The target is the YbaB/EbfC family DNA-binding protein from Mycobacteroides abscessus: MTTPTTGQPAVSGPAARSAQEIFESLDDHGKNDFVDKELDDVYDGLDRLIKKLGALKVKVESEDGRMAVTVAYNGRTVELYMDDGLTTQRDHLSLEREANELAALAWKEIQRMRQEIENKAIEFMPPG

The starting binder is a nanobody, numbered sequentially along its chain: QVQLVESGGGLVQAGGSLRLSCAASGRTFSRSAMGWYRQAPGKQRELVAAISGDGDTDYGDFVKGRFTISRGNAKNTVYLQMNSLSVEDTAVYYCAAAKIAIVLDNGLILANYDYWGQGTQVTVSS

Every structure and binding change we discuss is a computational prediction rather than a measurement.

We begin in the binder's CDR3 loop, with asparagine in place of Ile100. The starting design has no reliable placement on the target, so we can't say what the isoleucine touches. The prediction for this substitution is unfavorable. The variant has no reliable placement either, which leaves only a guess that this position prefers a hydrophobic side chain to a polar amide. The starting sequence remains the working design.

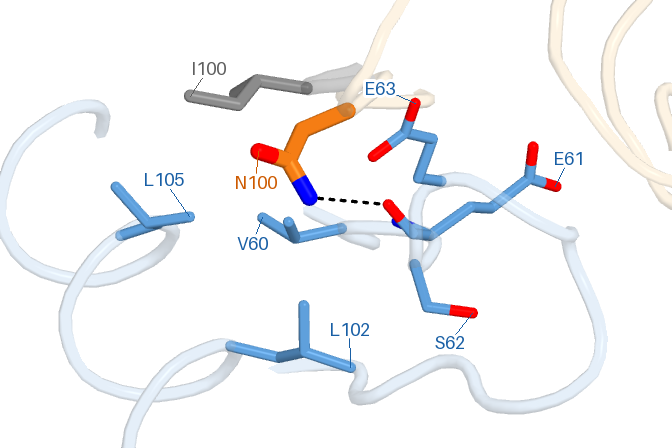
Asparagine (orange) in place of binder Ile100 (gray), with the old binder laid onto the new pose and target residues including Val60, Glu61 and Leu105 in blue. Here and below, any dashes link polar atoms that lie close in one sampled model; the text counts only contacts that most of the models share.

Next door, we try asparagine in place of Lys99, whose contacts are likewise unknown. Once this substitution is made, the predicted interaction with the target is undermined. The binder's position is still uncertain. Losing length or positive charge may matter, but we have no contacts to check that against, and we keep the lysine.

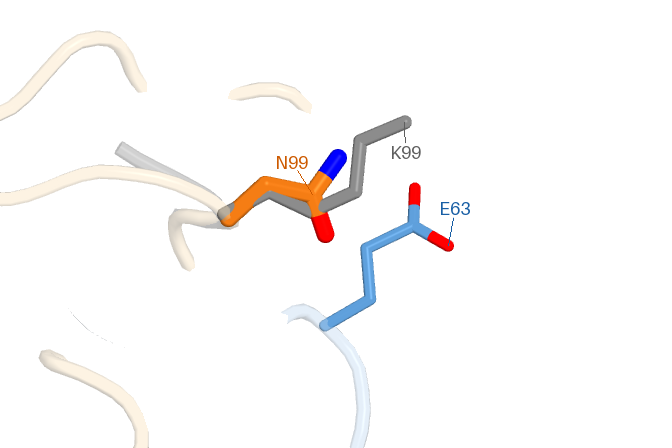
Asparagine in place of binder Lys99 near target Glu63, with the old binder laid onto the new pose.

The third trial puts arginine in place of Lys99, again with no known partners for the lysine. With this substitution, the binder is expected to bind more strongly. Now we have a credible complex: Arg99 pairs backbone to backbone with target Glu61, hydrogen-bonds to that residue's backbone through its side chain, and rests against target Glu63. Arginine keeps the positive charge, and its broad guanidinium group probably offers better hydrogen-bonding geometry along this acidic stretch. Arg99 goes into the working design.

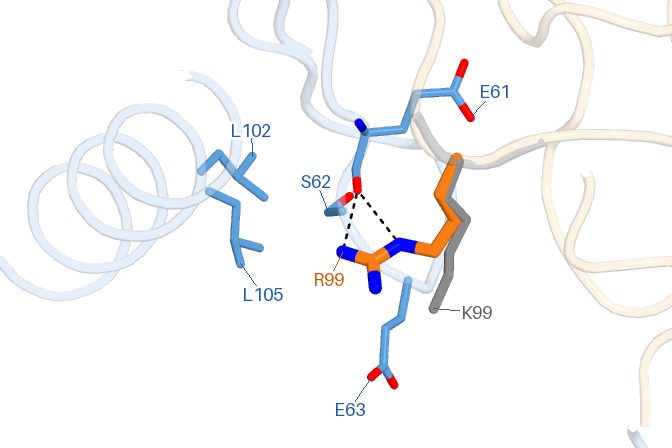
Arginine in place of binder Lys99 near target Glu61, Ser62 and Glu63, with the old binder laid onto the new pose.

From there, consider threonine in place of Ile100, which in this complex lies against target Val60 and Glu109. The model makes this a likely poorer binder than the working design. The pose becomes uncertain again. Threonine is branched like isoleucine but smaller and more polar, so branching alone seems insufficient against the target's valine.

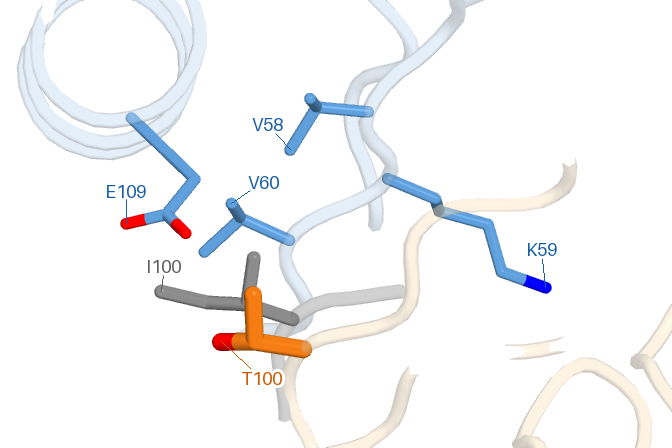
Threonine in place of binder Ile100, with target Val58, Lys59, Val60 and Glu109.

Further along CDR3, we put leucine in place of Asp105, which touches target Ala55. The substitution compromises predicted affinity. Leucine touches the same alanine, while the binder shifts its position. That unchanged contact doesn't explain the loss, and Asp105 stays.

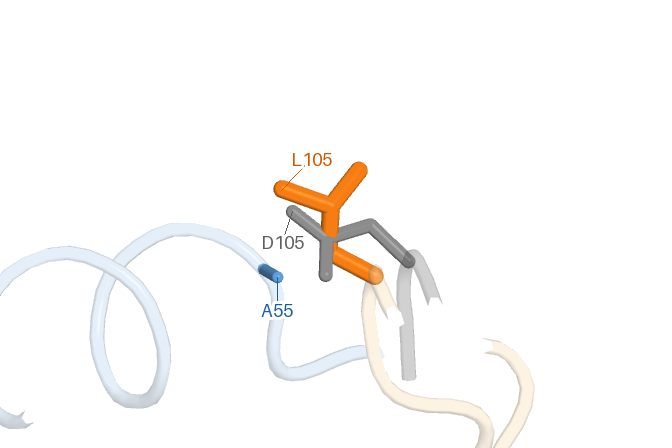
Leucine in place of binder Asp105, beside target Ala55.

Now take arginine in place of Ile100, the side chain resting on target Val60 and Glu109. This hydrophobic-to-charged substitution greatly weakens modelled binding. No dependable pose emerges. You might expect the target's glutamate to welcome an arginine, but asparagine, threonine and arginine all lose here, which suggests that nonpolar packing matters more.

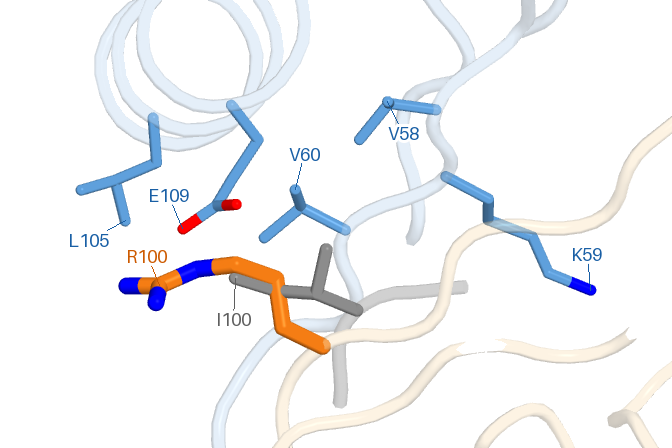
Arginine in place of binder Ile100, among target Val60, Leu105 and Glu109.

The seventh trial is histidine in place of Arg99, which hydrogen-bonds to target Glu61 and leans on target Glu63. The computed effect on binding is unfavorable. The binder can no longer be placed with confidence. Histidine is shorter and mostly neutral, so it probably supplies neither arginine's reach nor its charge.

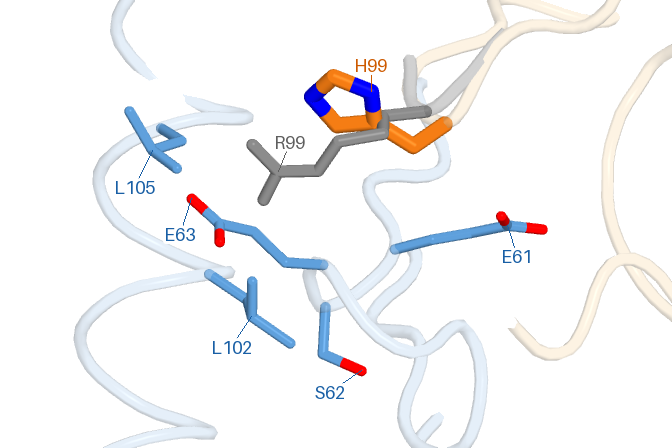
Histidine in place of binder Arg99 near target Glu61 and Glu63, with the variant laid onto the earlier pose.

What about tryptophan in place of Arg99, with those same contacts to target Glu61 and Glu63 as our reference? Once it is introduced, the predicted interaction is severely undermined. There is no trustworthy complex to inspect. Size alone apparently isn't enough, and a rigid, neutral ring may be a poor stand-in for a flexible, charged chain.

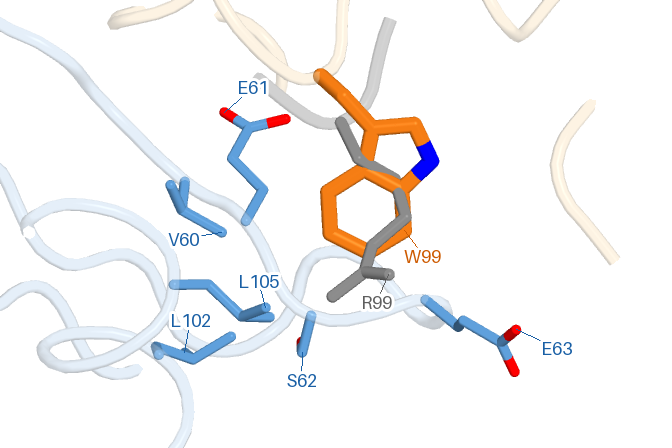
Tryptophan in place of binder Arg99, with target Glu61, Glu63, Leu102 and Leu105.

Let's move to CDR1, with glycine in place of Ser32. This serine hydrogen-bonds to target Glu61 through both its backbone and its hydroxyl. If we make the substitution, the binder is predicted to bind far less strongly. Its placement becomes unreliable. Glycine removes the hydroxyl and loosens the backbone, and either could disturb the hold on that glutamate.

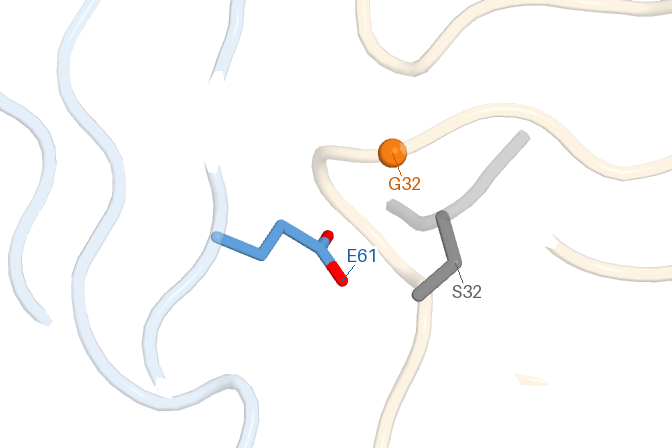
Glycine in place of binder Ser32, beside target Glu61.

In the same loop, we try histidine in place of Arg27. The arginine forms a salt bridge with target Glu61, hydrogen-bonds to the backbone of target Glu63, and lies against target Glu63 and Asp64. The prediction is a much poorer binder than the working design. No convincing pose remains, probably because a short, largely uncharged ring can't serve this cluster of acidic residues.

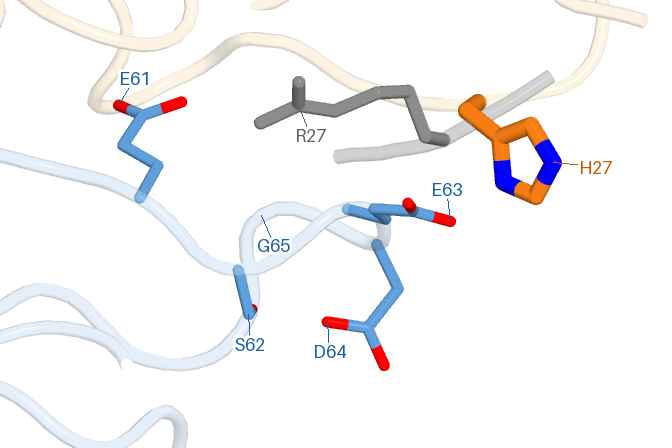
Histidine in place of binder Arg27 near target Glu61, Glu63 and Asp64, with the variant laid onto the earlier pose.

Back in CDR3, we have methionine in place of Leu110, which contacts target Arg17 and Ile22. The substitution leaves predicted affinity about where it is. Methionine keeps target Ile22 and trades target Arg17 for target Met113, so one hydrophobic contact may roughly offset another. The working design retains leucine.

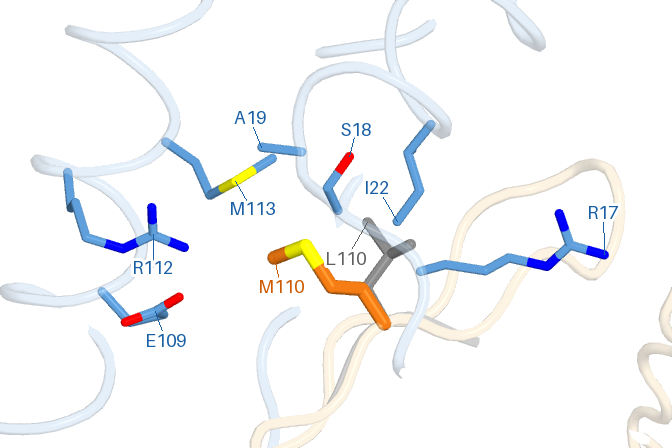
Methionine in place of binder Leu110, with target Arg17, Ile22 and Met113.

The twelfth trial puts proline in place of Arg27, the partner of target Glu61, Glu63 and Asp64. This CDR1 substitution sharply weakens computed binding. Again the complex is poorly defined. Proline may distort the loop, but histidine also fares badly, so the simpler inference is that both lack arginine's long, positively charged side chain.

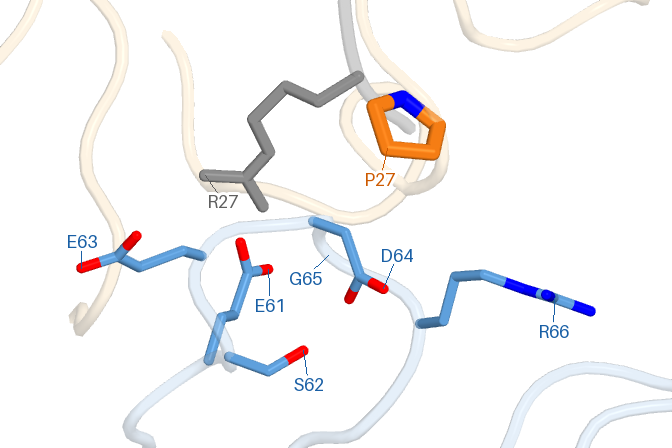
Proline in place of binder Arg27 near target Glu61, Glu63 and Asp64, with the variant laid onto the earlier pose.

Next comes arginine in place of Ala101, a CDR3 residue whose backbone hydrogen-bonds to the backbone of target Lys59. For binding, the model finds this unfavorable. It also gives no firm placement. A bulky positive side chain might crowd the backbone pairing or repel the target's lysine, and we can't tell which.

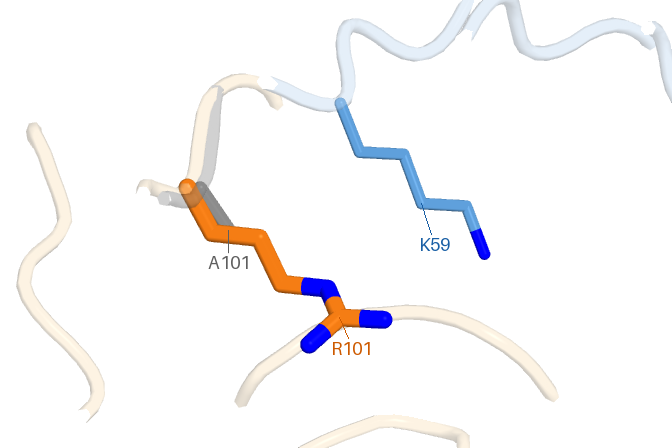
Arginine in place of binder Ala101, beside target Lys59.

Then we try glutamate in place of Arg99, which sits against target Glu61 and Glu63. With this substitution made, the modelled interaction is badly undermined. The binder has no settled pose, plausibly because a negative charge now faces acidic neighbors. Across everything tried at this position, arginine's combination of reach, charge and hydrogen-bond donors seems to suit best.

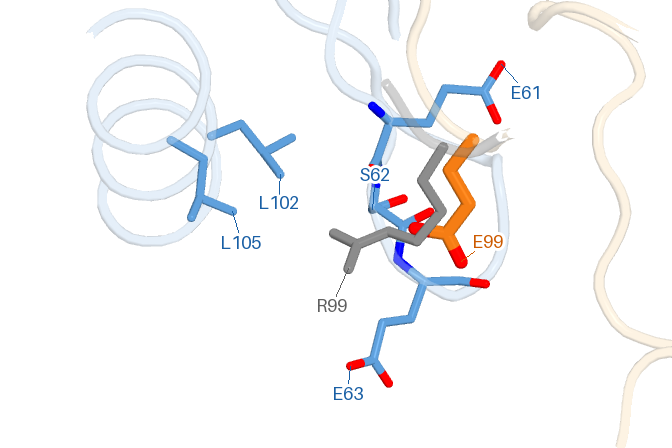
Glutamate in place of binder Arg99 near target Glu61 and Glu63, with the variant laid onto the earlier pose.

Now consider phenylalanine in place of Leu110, the neighbor of target Arg17 and Ile22. If the binder carries this substitution, it is expected to bind about as strongly. The ring keeps both neighbors and also reaches target Glu21. As with methionine, the position appears tolerant of different hydrophobic shapes, and we stay with leucine.

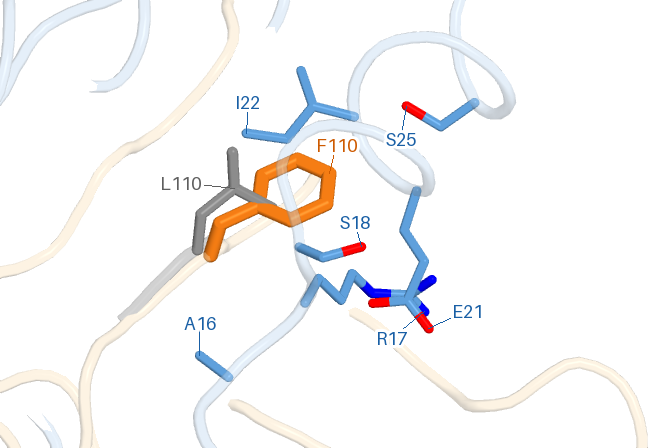
Phenylalanine in place of binder Leu110, with target Arg17, Glu21 and Ile22.

Near the end of CDR3, we put leucine in place of Asp114, which has no consistent contact with the target. By prediction, this is likely a better binder than the working design. The pose shifts, and the leucine only grazes target Pro9, hardly enough to explain the gain. Removing a negative charge may help against an acidic surface, or the loop may settle differently. We carry Leu114 forward alongside Arg99.

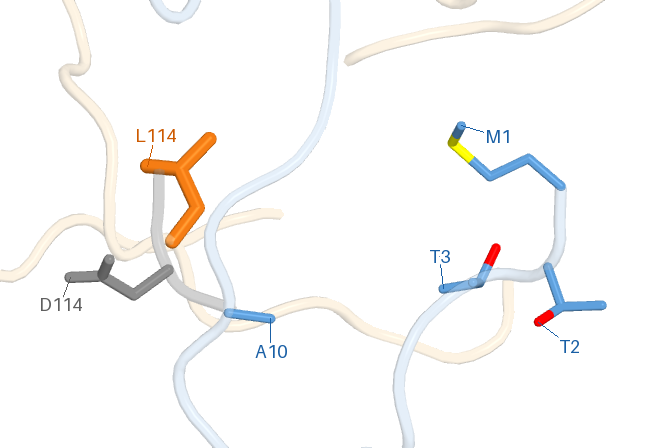
Leucine in place of binder Asp114, with target Met1, Thr2, Thr3 and Ala10.

On that background, we try glycine in place of Asn112, another CDR3 residue without a lasting target contact. The substitution boosts predicted affinity. Glycine has no steady partner either, but the binder moves and its contacts change elsewhere. Binder Asp54 gains a salt bridge with target Lys59, although it also approaches the like-charged target Glu79, and binder Val103 settles against target Lys57.

In exchange, binder Thr28 loses its backbone pairing with target Asp64, binder Arg31 loses a backbone hydrogen bond to target Lys59, and binder Ile102 leaves target Leu56. The benefit is probably indirect, with glycine's flexibility letting the loop seat differently. Gly112 joins the working design.

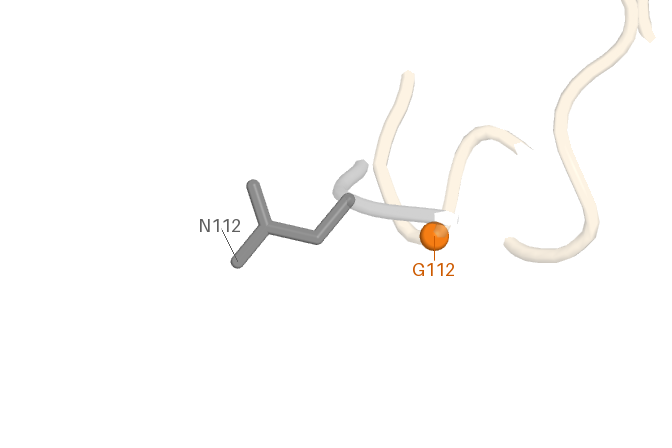
Glycine in place of binder Asn112, with the old binder laid onto the new pose and no target residue close enough to draw.

We turn to valine in place of Ile102, which rests on target Val58 and Met113. This conservative CDR3 substitution leaves modelled binding essentially as it is. Valine reaches the same target residues, suggesting that isoleucine's extra carbon contributes little. We keep Ile102.

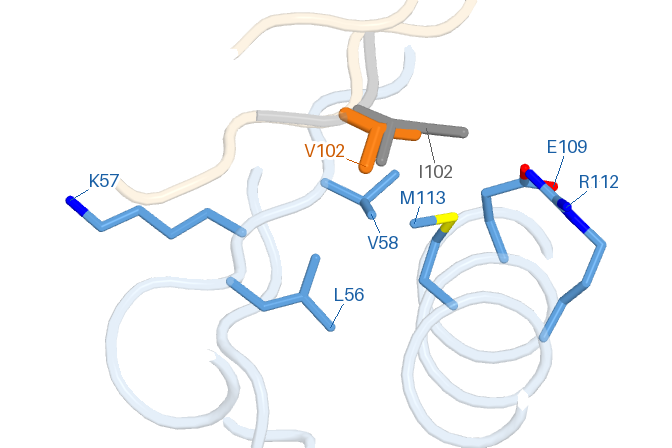
Valine in place of binder Ile102, with target Leu56, Val58 and Met113.

The best design in this ranked series therefore has arginine in place of Lys99, glycine in place of Asn112 and leucine in place of Asp114. It is predicted to bind far better than the start, with a confidently modelled interface.

Here is its sequence: QVQLVESGGGLVQAGGSLRLSCAASGRTFSRSAMGWYRQAPGKQRELVAAISGDGDTDYGDFVKGRFTISRGNAKNTVYLQMNSLSVEDTAVYYCAAARIAIVLDNGLILAGYLYWGQGTQVTVSS

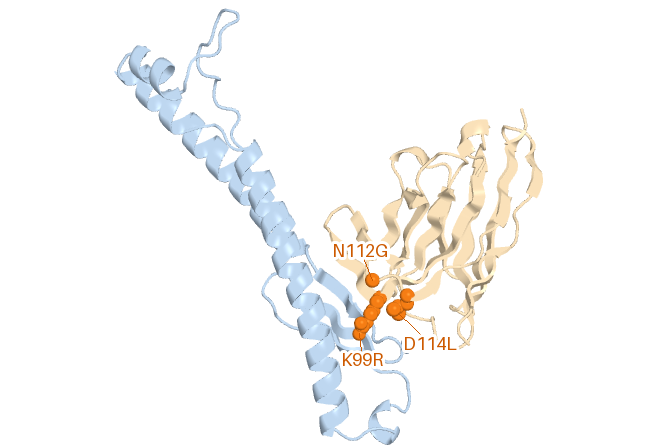
The whole final complex, with the target in pale blue, the binder in pale orange and the side chains that differ from the start as orange spheres.

So what does this target want from a binder? The predictions favor a CDR3 that runs along the target's strand, with the backbones of binder Arg99, Ala101 and Val103 pairing with target Glu61, Lys59 and Lys57, respectively. Around the acidic stretch from target Glu61 to Asp64, they favor arginine at binder positions 27 and 99 and serine's hydroxyl at 32. In the final complex, binder Arg27 forms a salt bridge with target Glu61, and binder Arg99 forms one with target Glu63. Binder Arg31 and Asp54 add bridges to target Glu79 and Lys59, though each also lies near a like charge and neither is varied here.

Beside that polar network, the predictions favor hydrophobic packing, with isoleucine at binder position 100 and either isoleucine or valine at 102. Binder position 110 accepts leucine, methionine or phenylalanine about equally. Glycine at 112 and leucine at 114 seem to help mainly through how the binder sits, although Leu114 ends up against target Glu63.

What the predictions tell us to avoid in the binder is replacing Arg27 or Arg99, trimming Ser32 to glycine, making position 100 polar or charged, and putting arginine at 101 or leucine at 105.